# Side-chain choices for a minibinder against acyl carrier protein

The site on this bacterial acyl carrier protein poses a mixed chemical problem: exposed hydrophobic side chains sit among acidic and other polar groups. A binder has to cover the greasy surface while leaving those polar groups with either water or a suitable partner. All structures and binding effects described here come from computation, not from experiment.

Target sequence: MKVNSTLALTDIIDFILNKVALHTKTPRDTLQADTSLAKVGVDSLIAVLLCGYLEDEYQLEIEPLIMFEYKTADQVANVIFKRVTSE

Starting minibinder, 88 residues: HLSPEERRAARHRQQIKDGMDELWDAVQANDLDGVRRVRDRFARQAPTNPYALFLTFFAQDIYSEVKANALSDDAREALALAKEKLNR

A model of the two together, with the target as the first chain:
Amino acid sequence: MKVNSTLALTDIIDFILNKVALHTKTPRDTLQADTSLAKVGVDSLIAVLLCGYLEDEYQLEIEPLIMFEYKTADQVANVIFKRVTSE
Amino acid sequence: HLSPEERRAARHRQQIKDGMDELWDAVQANDLDGVRRVRDRFARQAPTNPYALFLTFFAQDIYSEVKANALSDDAREALALAKEKLNR
Repeated sequence: MKVNSTLALTDIIDFILNKVALHTKTPRDTLQADTSLAKVGVDSLIAVLLCGYLEDEYQLEIEPLIMFEYKTADQVANVIFKRVTSE
Repeated sequence: HLSPEERRAARHRQQIKDGMDELWDAVQANDLDGVRRVRDRFARQAPTNPYALFLTFFAQDIYSEVKANALSDDAREALALAKEKLNR
């Protein structure tokens, strides 16, 4: 199932940050779109979780290294958004 | 009927799946040497396979927690998710 005109970049950012908050045990309201994910504790274990969640939520194939190339939720969300809207 | 390229891709997928199953089994058995062996196998594949590169880091983080006798909930969940994803 593809989500069309109702998908917003901020929806993807929120999805990412909710998962990050859960897995790093960080209060959601302290996380911003430009928060460094590595500094709040996103390691390879959490990166695997995030990649899987994003692939399932947005029906995409996501290369495993994306979480290391992009450091913030807005950067990752932009990649996801472009892939969803370009596919 | 599979082309040569499709057969090669299937073998690579099966190798990754087998490695993940071995990682899972090693963790369940608290077999630190088993975790190390799987990590090293992924590392040998990594120069030509970005997925194997990522899984090298993943297995290394698992190894560190098993070595410390402190396997986290995230590691357990990540292992289960990765294993399930590869079995699709």

The binder meets the target with helices 3 and 4. Each design below adds one or two mutations to the current lead, the best design up to that point, and is compared with it.

## Design 1: p.Ile62Tyr

With p.Ile62Tyr in helix 3, the binder is far less likely to bind, by the model. Binder Ile62 rests against target Leu45, a natural pairing of aliphatic side chains. The tyrosine variant cannot be placed reliably, so there are no new contacts to interpret, though a large, rigid ring may simply not fit here. The starting design remains the current lead.

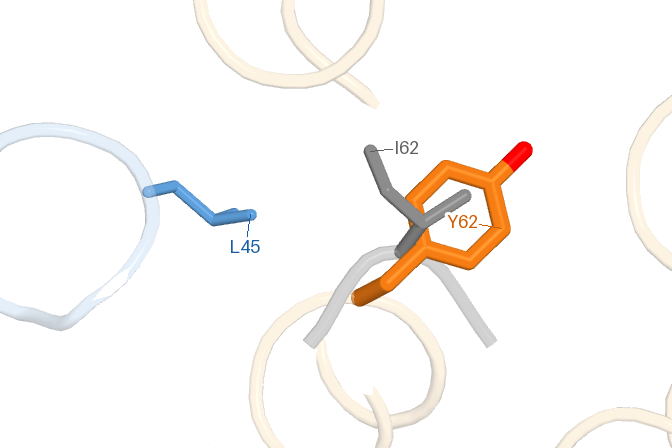
The p.Ile62Tyr site beside target Leu45, with the old side chain in gray, the new one in orange and target residues in blue. Dashes in these pictures mark polar contacts in a single prediction; the discussion ignores those that don't recur across predictions.

## Design 2: p.Pro50Met

The model rates p.Pro50Met, also in helix 3, as more likely to bind. Proline only grazes target Leu65, whereas methionine settles against it. The likely benefit is reach, since a long, flexible, nonpolar side chain can cover a leucine that the compact proline ring leaves mostly exposed. This design becomes the current lead.

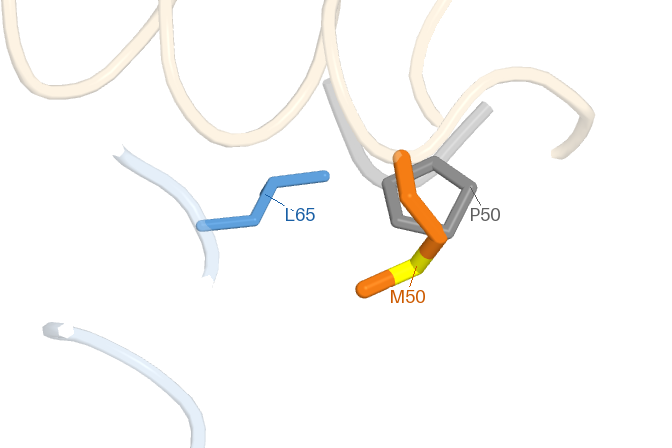
The p.Pro50Met mutation near target Leu65, with the old binder overlaid on the new pose.

## Design 3: p.Arg88Met

Changing the binder's last residue, in a loop, with p.Arg88Met makes binding less likely in the prediction. Arginine forms a salt bridge with target Glu55, while methionine finds no lasting partner. Binder Leu81 also shifts from target Leu49 to Val48. Losing the charge pair is the simplest explanation, and Arg88 stays.

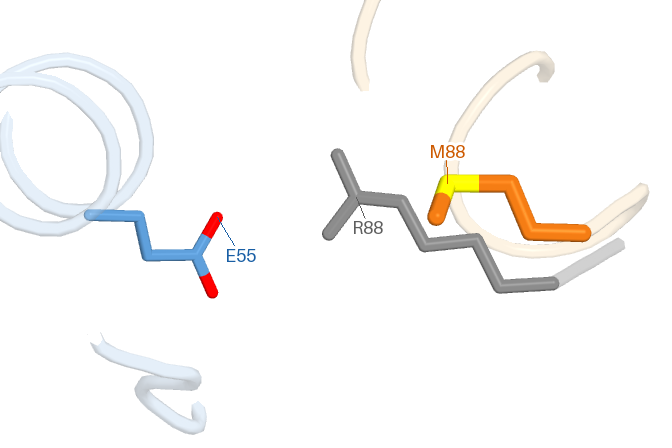
The p.Arg88Met mutation with target Glu55.

## Design 4: p.Phe54Ser + p.Glu77Asp

The pair p.Phe54Ser + p.Glu77Asp, in helices 3 and 4 respectively, is much less likely to bind according to the model. Binder Phe54 spans target Ser44, Val48, Pro64 and Phe68, but serine meets only target Leu65, which binder Met50 no longer covers. At binder position 77, the shorter aspartate keeps just a trace of glutamate's contact with target Leu49.

Binder Lys85 gains some packing against target Glu55, evidently too little to compensate. Removing the aromatic ring looks costly, but this design alone cannot divide the blame. Neither mutation is kept.

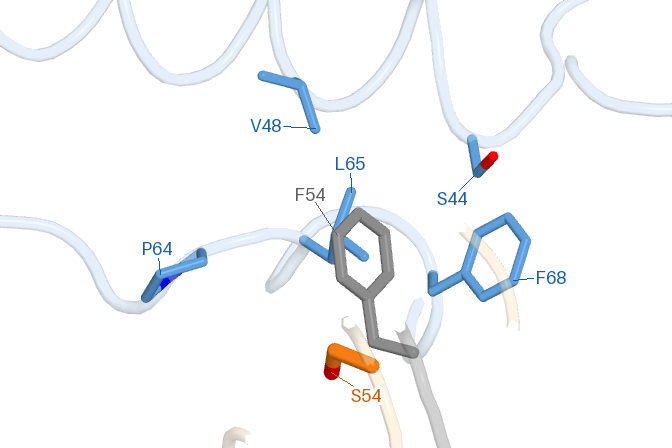
The p.Phe54Ser site among target Ser44, Val48, Pro64, Leu65 and Phe68.

## Design 5: p.Ala78Leu

In helix 4, p.Ala78Leu leaves the design far less likely to bind, by the model. Binder Ala78 nestles among target Leu45, Val48 and Leu49, and the leucine variant has no dependable modelled arrangement. Although the surroundings are hydrophobic, a methyl group probably fills the available space already, so a larger group would push the helices apart. Ala78 is retained.

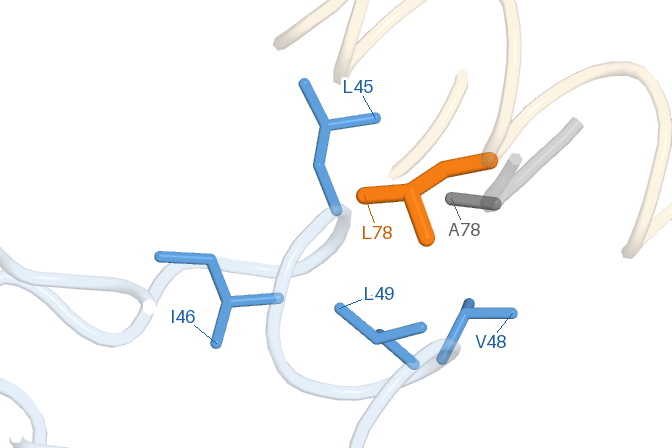
The p.Ala78Leu mutation with target Leu45, Ile46, Val48 and Leu49.

## Design 6: p.Phe54Asp

Binding is predicted to be far less likely with p.Phe54Asp in helix 3. Aspartate gives up the ring's contacts and instead lies against target Met67, hydrogen bonding to its backbone. Target Leu65 loses binder Met50 and picks up binder Leu55 and Ala82, which suggests a rearranged interface. A new hydrogen bond is apparently poor payment for the lost nonpolar coverage, and the current lead keeps Phe54.

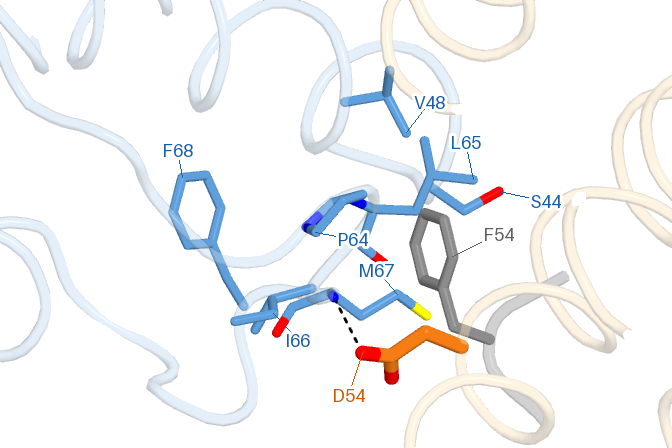
The p.Phe54Asp site with target Ser44, Val48 and the stretch from Pro64 to Phe68.

## Design 7: p.Tyr51Lys + p.Ala75Met

Combining p.Tyr51Lys + p.Ala75Met gives a design that the model finds much less likely to bind. In helix 3, Tyr51 leans on target Pro64, while lysine makes no consistent contact. In helix 4, methionine turns alanine's faint touch on target Leu45 into full contact, and binder Leu81 moves from target Leu49 to Val48.

The cost could come from the lysine, from crowding by the methionine, or from both. The pair is dropped.

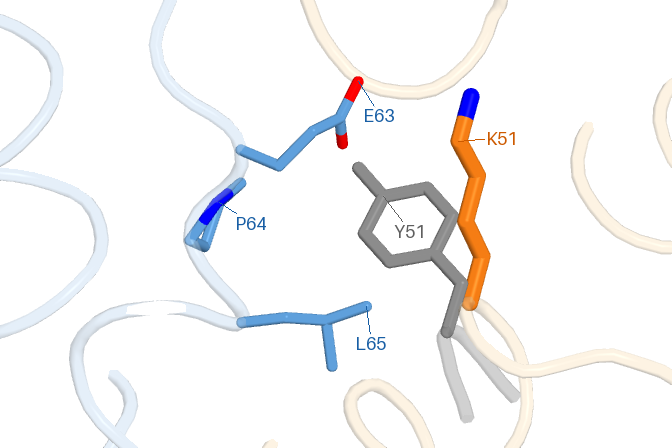
The p.Tyr51Lys site near target Glu63, Pro64 and Leu65.

## Design 8: p.Phe54Ser

On its own, p.Phe54Ser is far less likely to bind, by the model. Serine touches target Leu65 and Phe68 but loses target Ser44, Val48 and Pro64, and binder Met50 again comes away from Leu65. This mutation is therefore enough for a large predicted loss without p.Glu77Asp. Both small polar replacements point to a need for a broad hydrophobic side chain at this helix 3 position, so Phe54 stays.

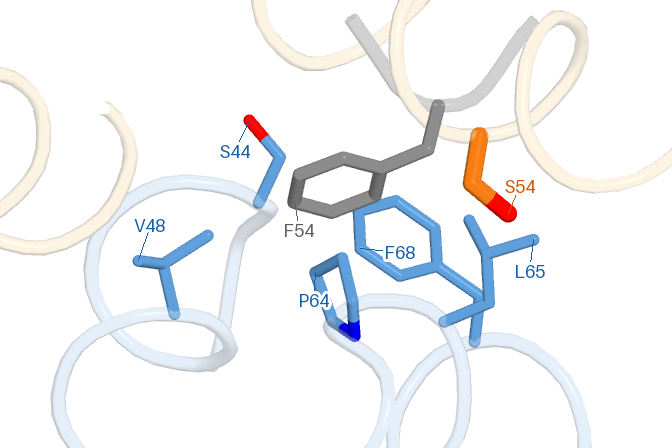
The single p.Phe54Ser mutation with target Ser44, Val48, Pro64, Leu65 and Phe68.

## Design 9: p.Glu65Phe

The helix 3 mutation p.Glu65Phe makes the modelled binder much less likely to bind. Glutamate only skims target Leu45, and phenylalanine sits firmly against it. That looks favorable, so the contacts do not explain the result. Added hydrophobic contact is no guarantee of a better design, and the current lead is unchanged.

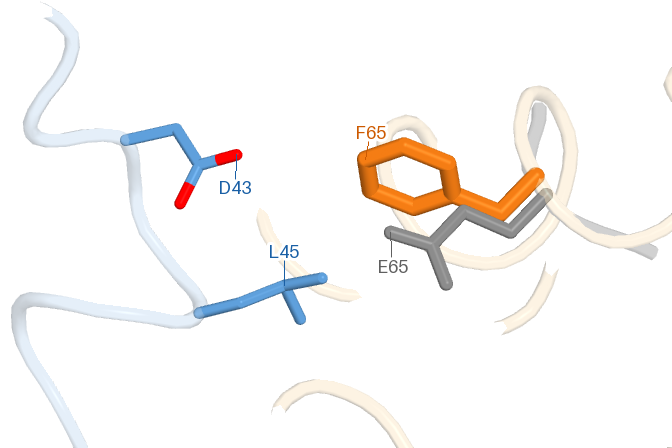
The p.Glu65Phe mutation beside target Asp43 and Leu45.

## Design 10: p.Ile62Met

A binder carrying p.Ile62Met is about as likely to bind as the current lead, by the model. Methionine preserves the helix 3 contact with target Leu45. Around it, binder Glu65 gains contact with that leucine, binder Phe54 loses target Ser44, and binder Leu81 trades target Leu49 for Val48.

Taken with the tyrosine result, this suggests that position 62 accepts a nonaromatic hydrophobic chain more readily than a bulky ring. Ile62 is kept.

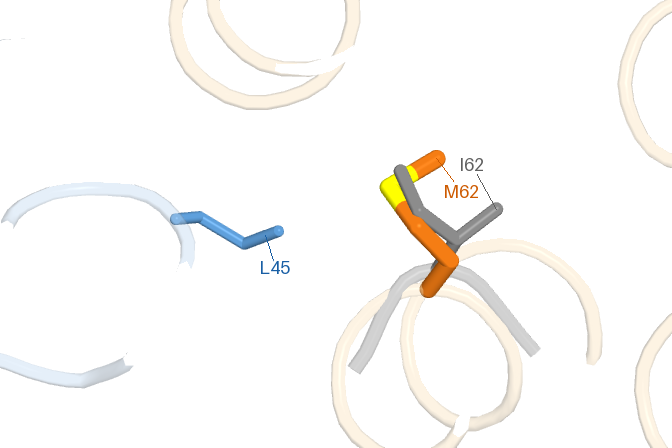
The p.Ile62Met mutation next to target Leu45.

## Design 11: p.Tyr51Gln + p.Leu55Tyr

Together, p.Tyr51Gln + p.Leu55Tyr, one turn apart on helix 3, make the design more likely to bind in the model. Gln51 gives up tyrosine's packing against target Pro64 and lightly brushes target Glu63. Tyr55 just reaches Pro64, whereas leucine had no stable target contact. Binder Phe54 gains target Ala47, while binder Lys85 loses its contact with Pro64.

Moving the tyrosine along the helix may let Phe54 seat better, although neither mutation can be credited alone. Both join Met50 in the current lead.

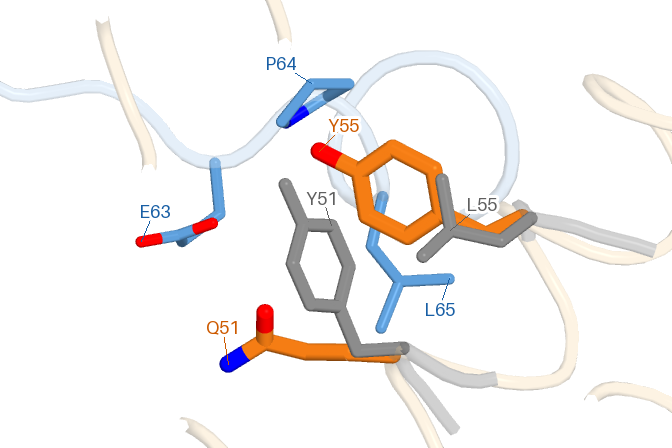
The p.Tyr51Gln + p.Leu55Tyr pair with target Glu63, Pro64 and Leu65.

## Design 12: p.Glu77Ser

By the model, p.Glu77Ser in helix 4 is more likely to bind. Glutamate lies against target Leu49 and serine hardly reaches it, so packing does not account for the gain. One possibility is that it helps to remove a negative charge from beside a hydrophobic patch on an acidic protein. The earlier aspartate cannot test that idea, because it comes paired with p.Phe54Ser. Ser77 is carried forward.

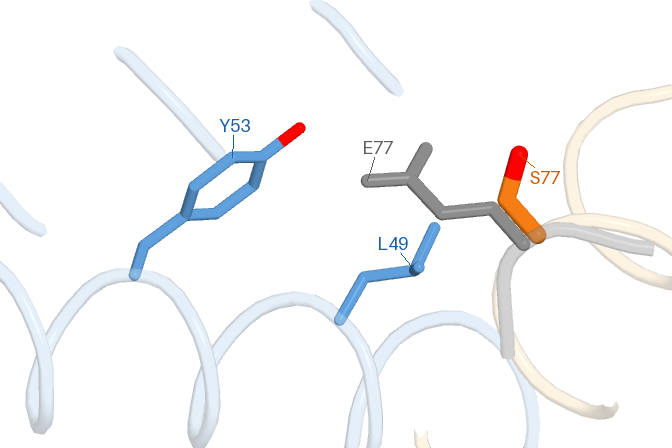
The p.Glu77Ser mutation near target Leu49 and Tyr53.

## Design 13: p.Glu65Asp

Shortening a helix 3 side chain with p.Glu65Asp makes predicted binding less likely. Both acids make only glancing contact with target Leu45, so the interface offers no clear reason. Aspartate is generally less favorable in a helix than glutamate, but that would not explain the larger loss with phenylalanine. Glu65 stays, with the basis for the preference unresolved.

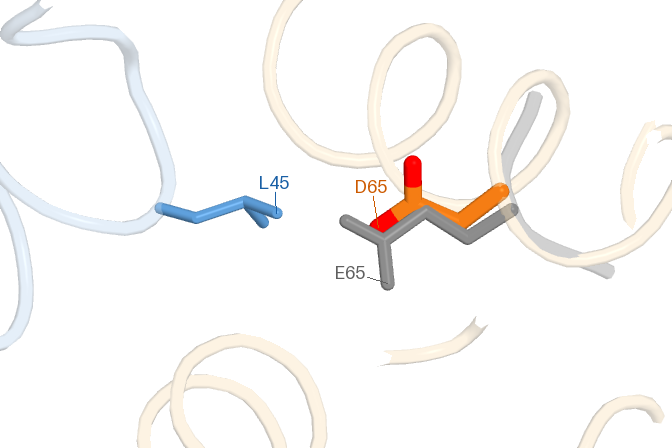
The p.Glu65Asp mutation beside target Leu45.

## Design 14: p.Ala10Arg

With p.Ala10Arg in helix 1, the modelled likelihood of binding is essentially unchanged. Neither alanine nor arginine holds a contact with the target. A positive charge might seem useful against an acidic protein, but this one is probably too distant to matter. The mutation is not adopted.

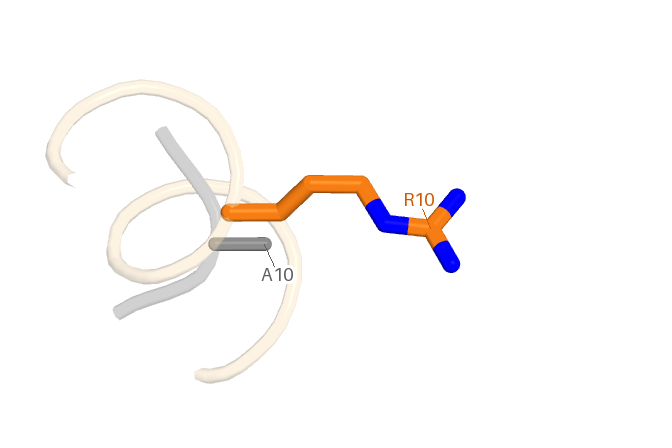
The p.Ala10Arg site, with no target residue near enough to be drawn.

## Design 15: p.Asp74Glu

The design with p.Asp74Glu in helix 4 is less likely to bind, according to the model. Binder Asp74 hydrogen bonds to target His23 and rests against both that histidine and target Leu49. Glutamate keeps only the leucine contact. Since the charge is the same, the extra methylene probably carries the carboxylate out of position for the hydrogen bond. Asp74 remains.

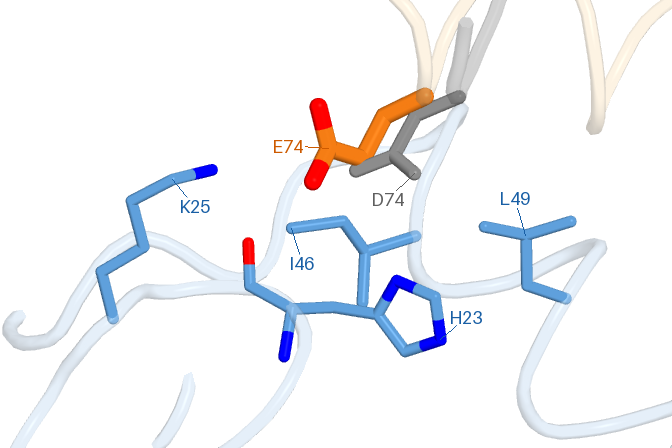
The p.Asp74Glu mutation with target His23, Lys25, Ile46 and Leu49.

## Design 16: p.Ala82Trp

Introducing p.Ala82Trp into helix 4 makes binding far less likely in the prediction. For all its size, tryptophan has only the marginal contact with target Val48 that alanine has. Elsewhere, binder Phe57 loses its backbone hydrogen bond to target Ser44, binder Asp61 loses its bond to the Ser44 backbone, and binder Ala78 separates from target Leu45.

Binder Ser77 does gain contact with target Leu49, but the overall pattern suggests that the indole levers the binder out of position. Ala82 is kept.

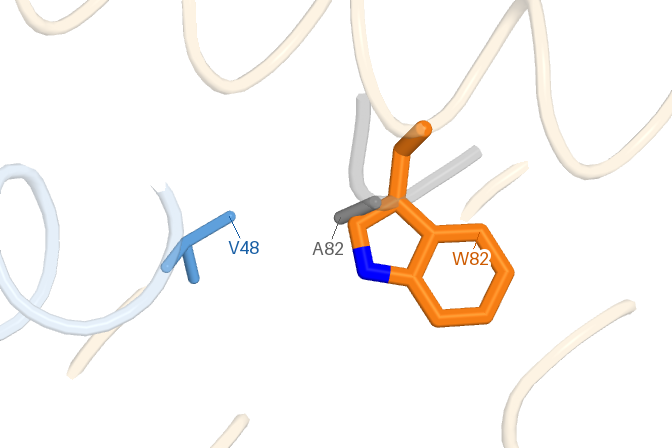
The p.Ala82Trp mutation next to target Val48.

## Design 17: p.Tyr55Ile

The model judges p.Tyr55Ile in helix 3 less likely to bind. Isoleucine loses tyrosine's light touch on target Pro64, and binder Phe54 loses target Ala47, the contact that appears in design 11. This supports the inference that tyrosine helps position its neighbor in a way that leucine and isoleucine do not. The current lead retains Tyr55.

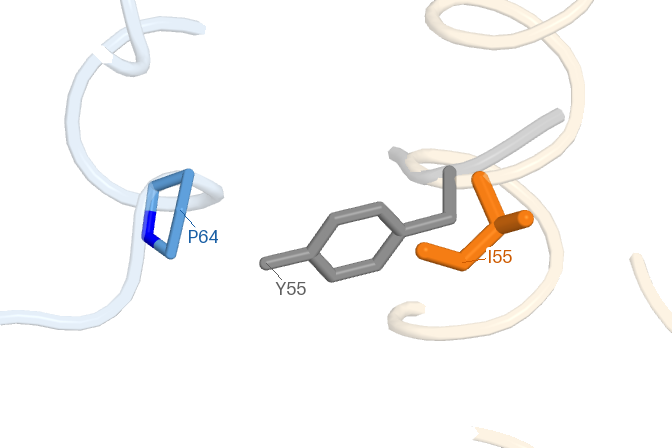
The p.Tyr55Ile mutation near target Pro64.

## Design 18: p.Phe57Tyr

After p.Phe57Tyr in helix 3, the binder is roughly as likely to bind as before, by the model. Either ring lies against target Phe68, and the backbone hydrogen bond to target Ser44 persists. The added hydroxyl seems to be tolerated without contributing anything, so Phe57 stays.

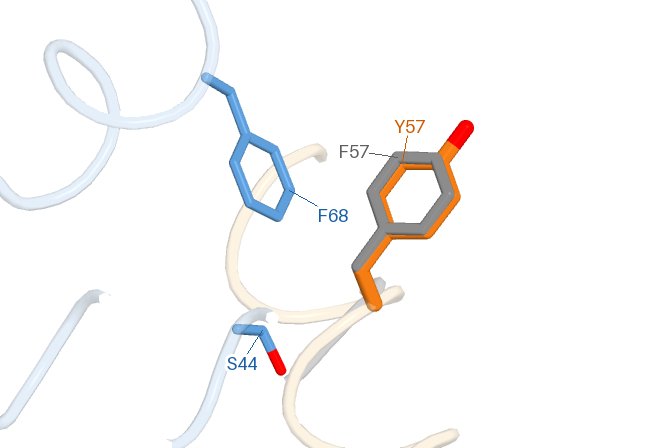
The p.Phe57Tyr mutation with target Ser44 and Phe68.

## The final design: p.Pro50Met + p.Tyr51Gln + p.Leu55Tyr + p.Glu77Ser

Design 12 is the best overall. By the model, it is far more likely to bind than the starting design, and its interface is predicted with confidence.

Final sequence: HLSPEERRAARHRQQIKDGMDELWDAVQANDLDGVRRVRDRFARQAPTNMQALFYTFFAQDIYSEVKANALSDDARSALALAKEKLNR

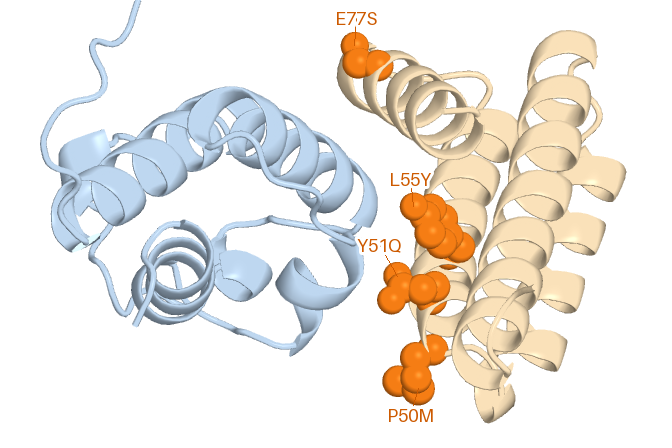
The whole final complex, with the target in pale blue, the binder in pale orange and side chains that differ from the start as orange spheres.

## What this target wants from a binder

The predictions favor a closely fitted hydrophobic face. Binder Phe54 is central, spanning target Ser44, Ala47, Val48, Pro64, Leu65 and Phe68, and small polar replacements there are strongly disfavored. Around it, the binder does well with methionine at position 50 to reach target Leu65, phenylalanine or tyrosine at 57 against target Phe68, and isoleucine or methionine at 62 against target Leu45. Binder Phe58 and Leu81 add coverage around target Val48, although neither is varied here.

The favored polar contacts join binder Asp74 to target His23 and binder Arg88 to target Glu55, though the latter is not among the final model's main contacts. That model also has binder Asp61 hydrogen bonding to target Ser44, despite the nearby like charge of target Asp43, and binder Lys85 pairing with target Glu55 and the backbone of target Ile62. Neither of those binder residues is tested by mutation. At the binder's rim, the predictions prefer Gln51 together with Tyr55, serine at 77 and glutamate at 65.

The main thing to avoid, besides stripping out the Phe54 ring, is bulk where the fit already appears close. Leucine at binder position 78, tryptophan at 82 and tyrosine at 62 each make predicted binding far less likely. The model favors keeping alanine at both 78 and 82, probably because it lets helix 4 lie close to the target while helix 3 holds its hydrogen bonds to target Ser44.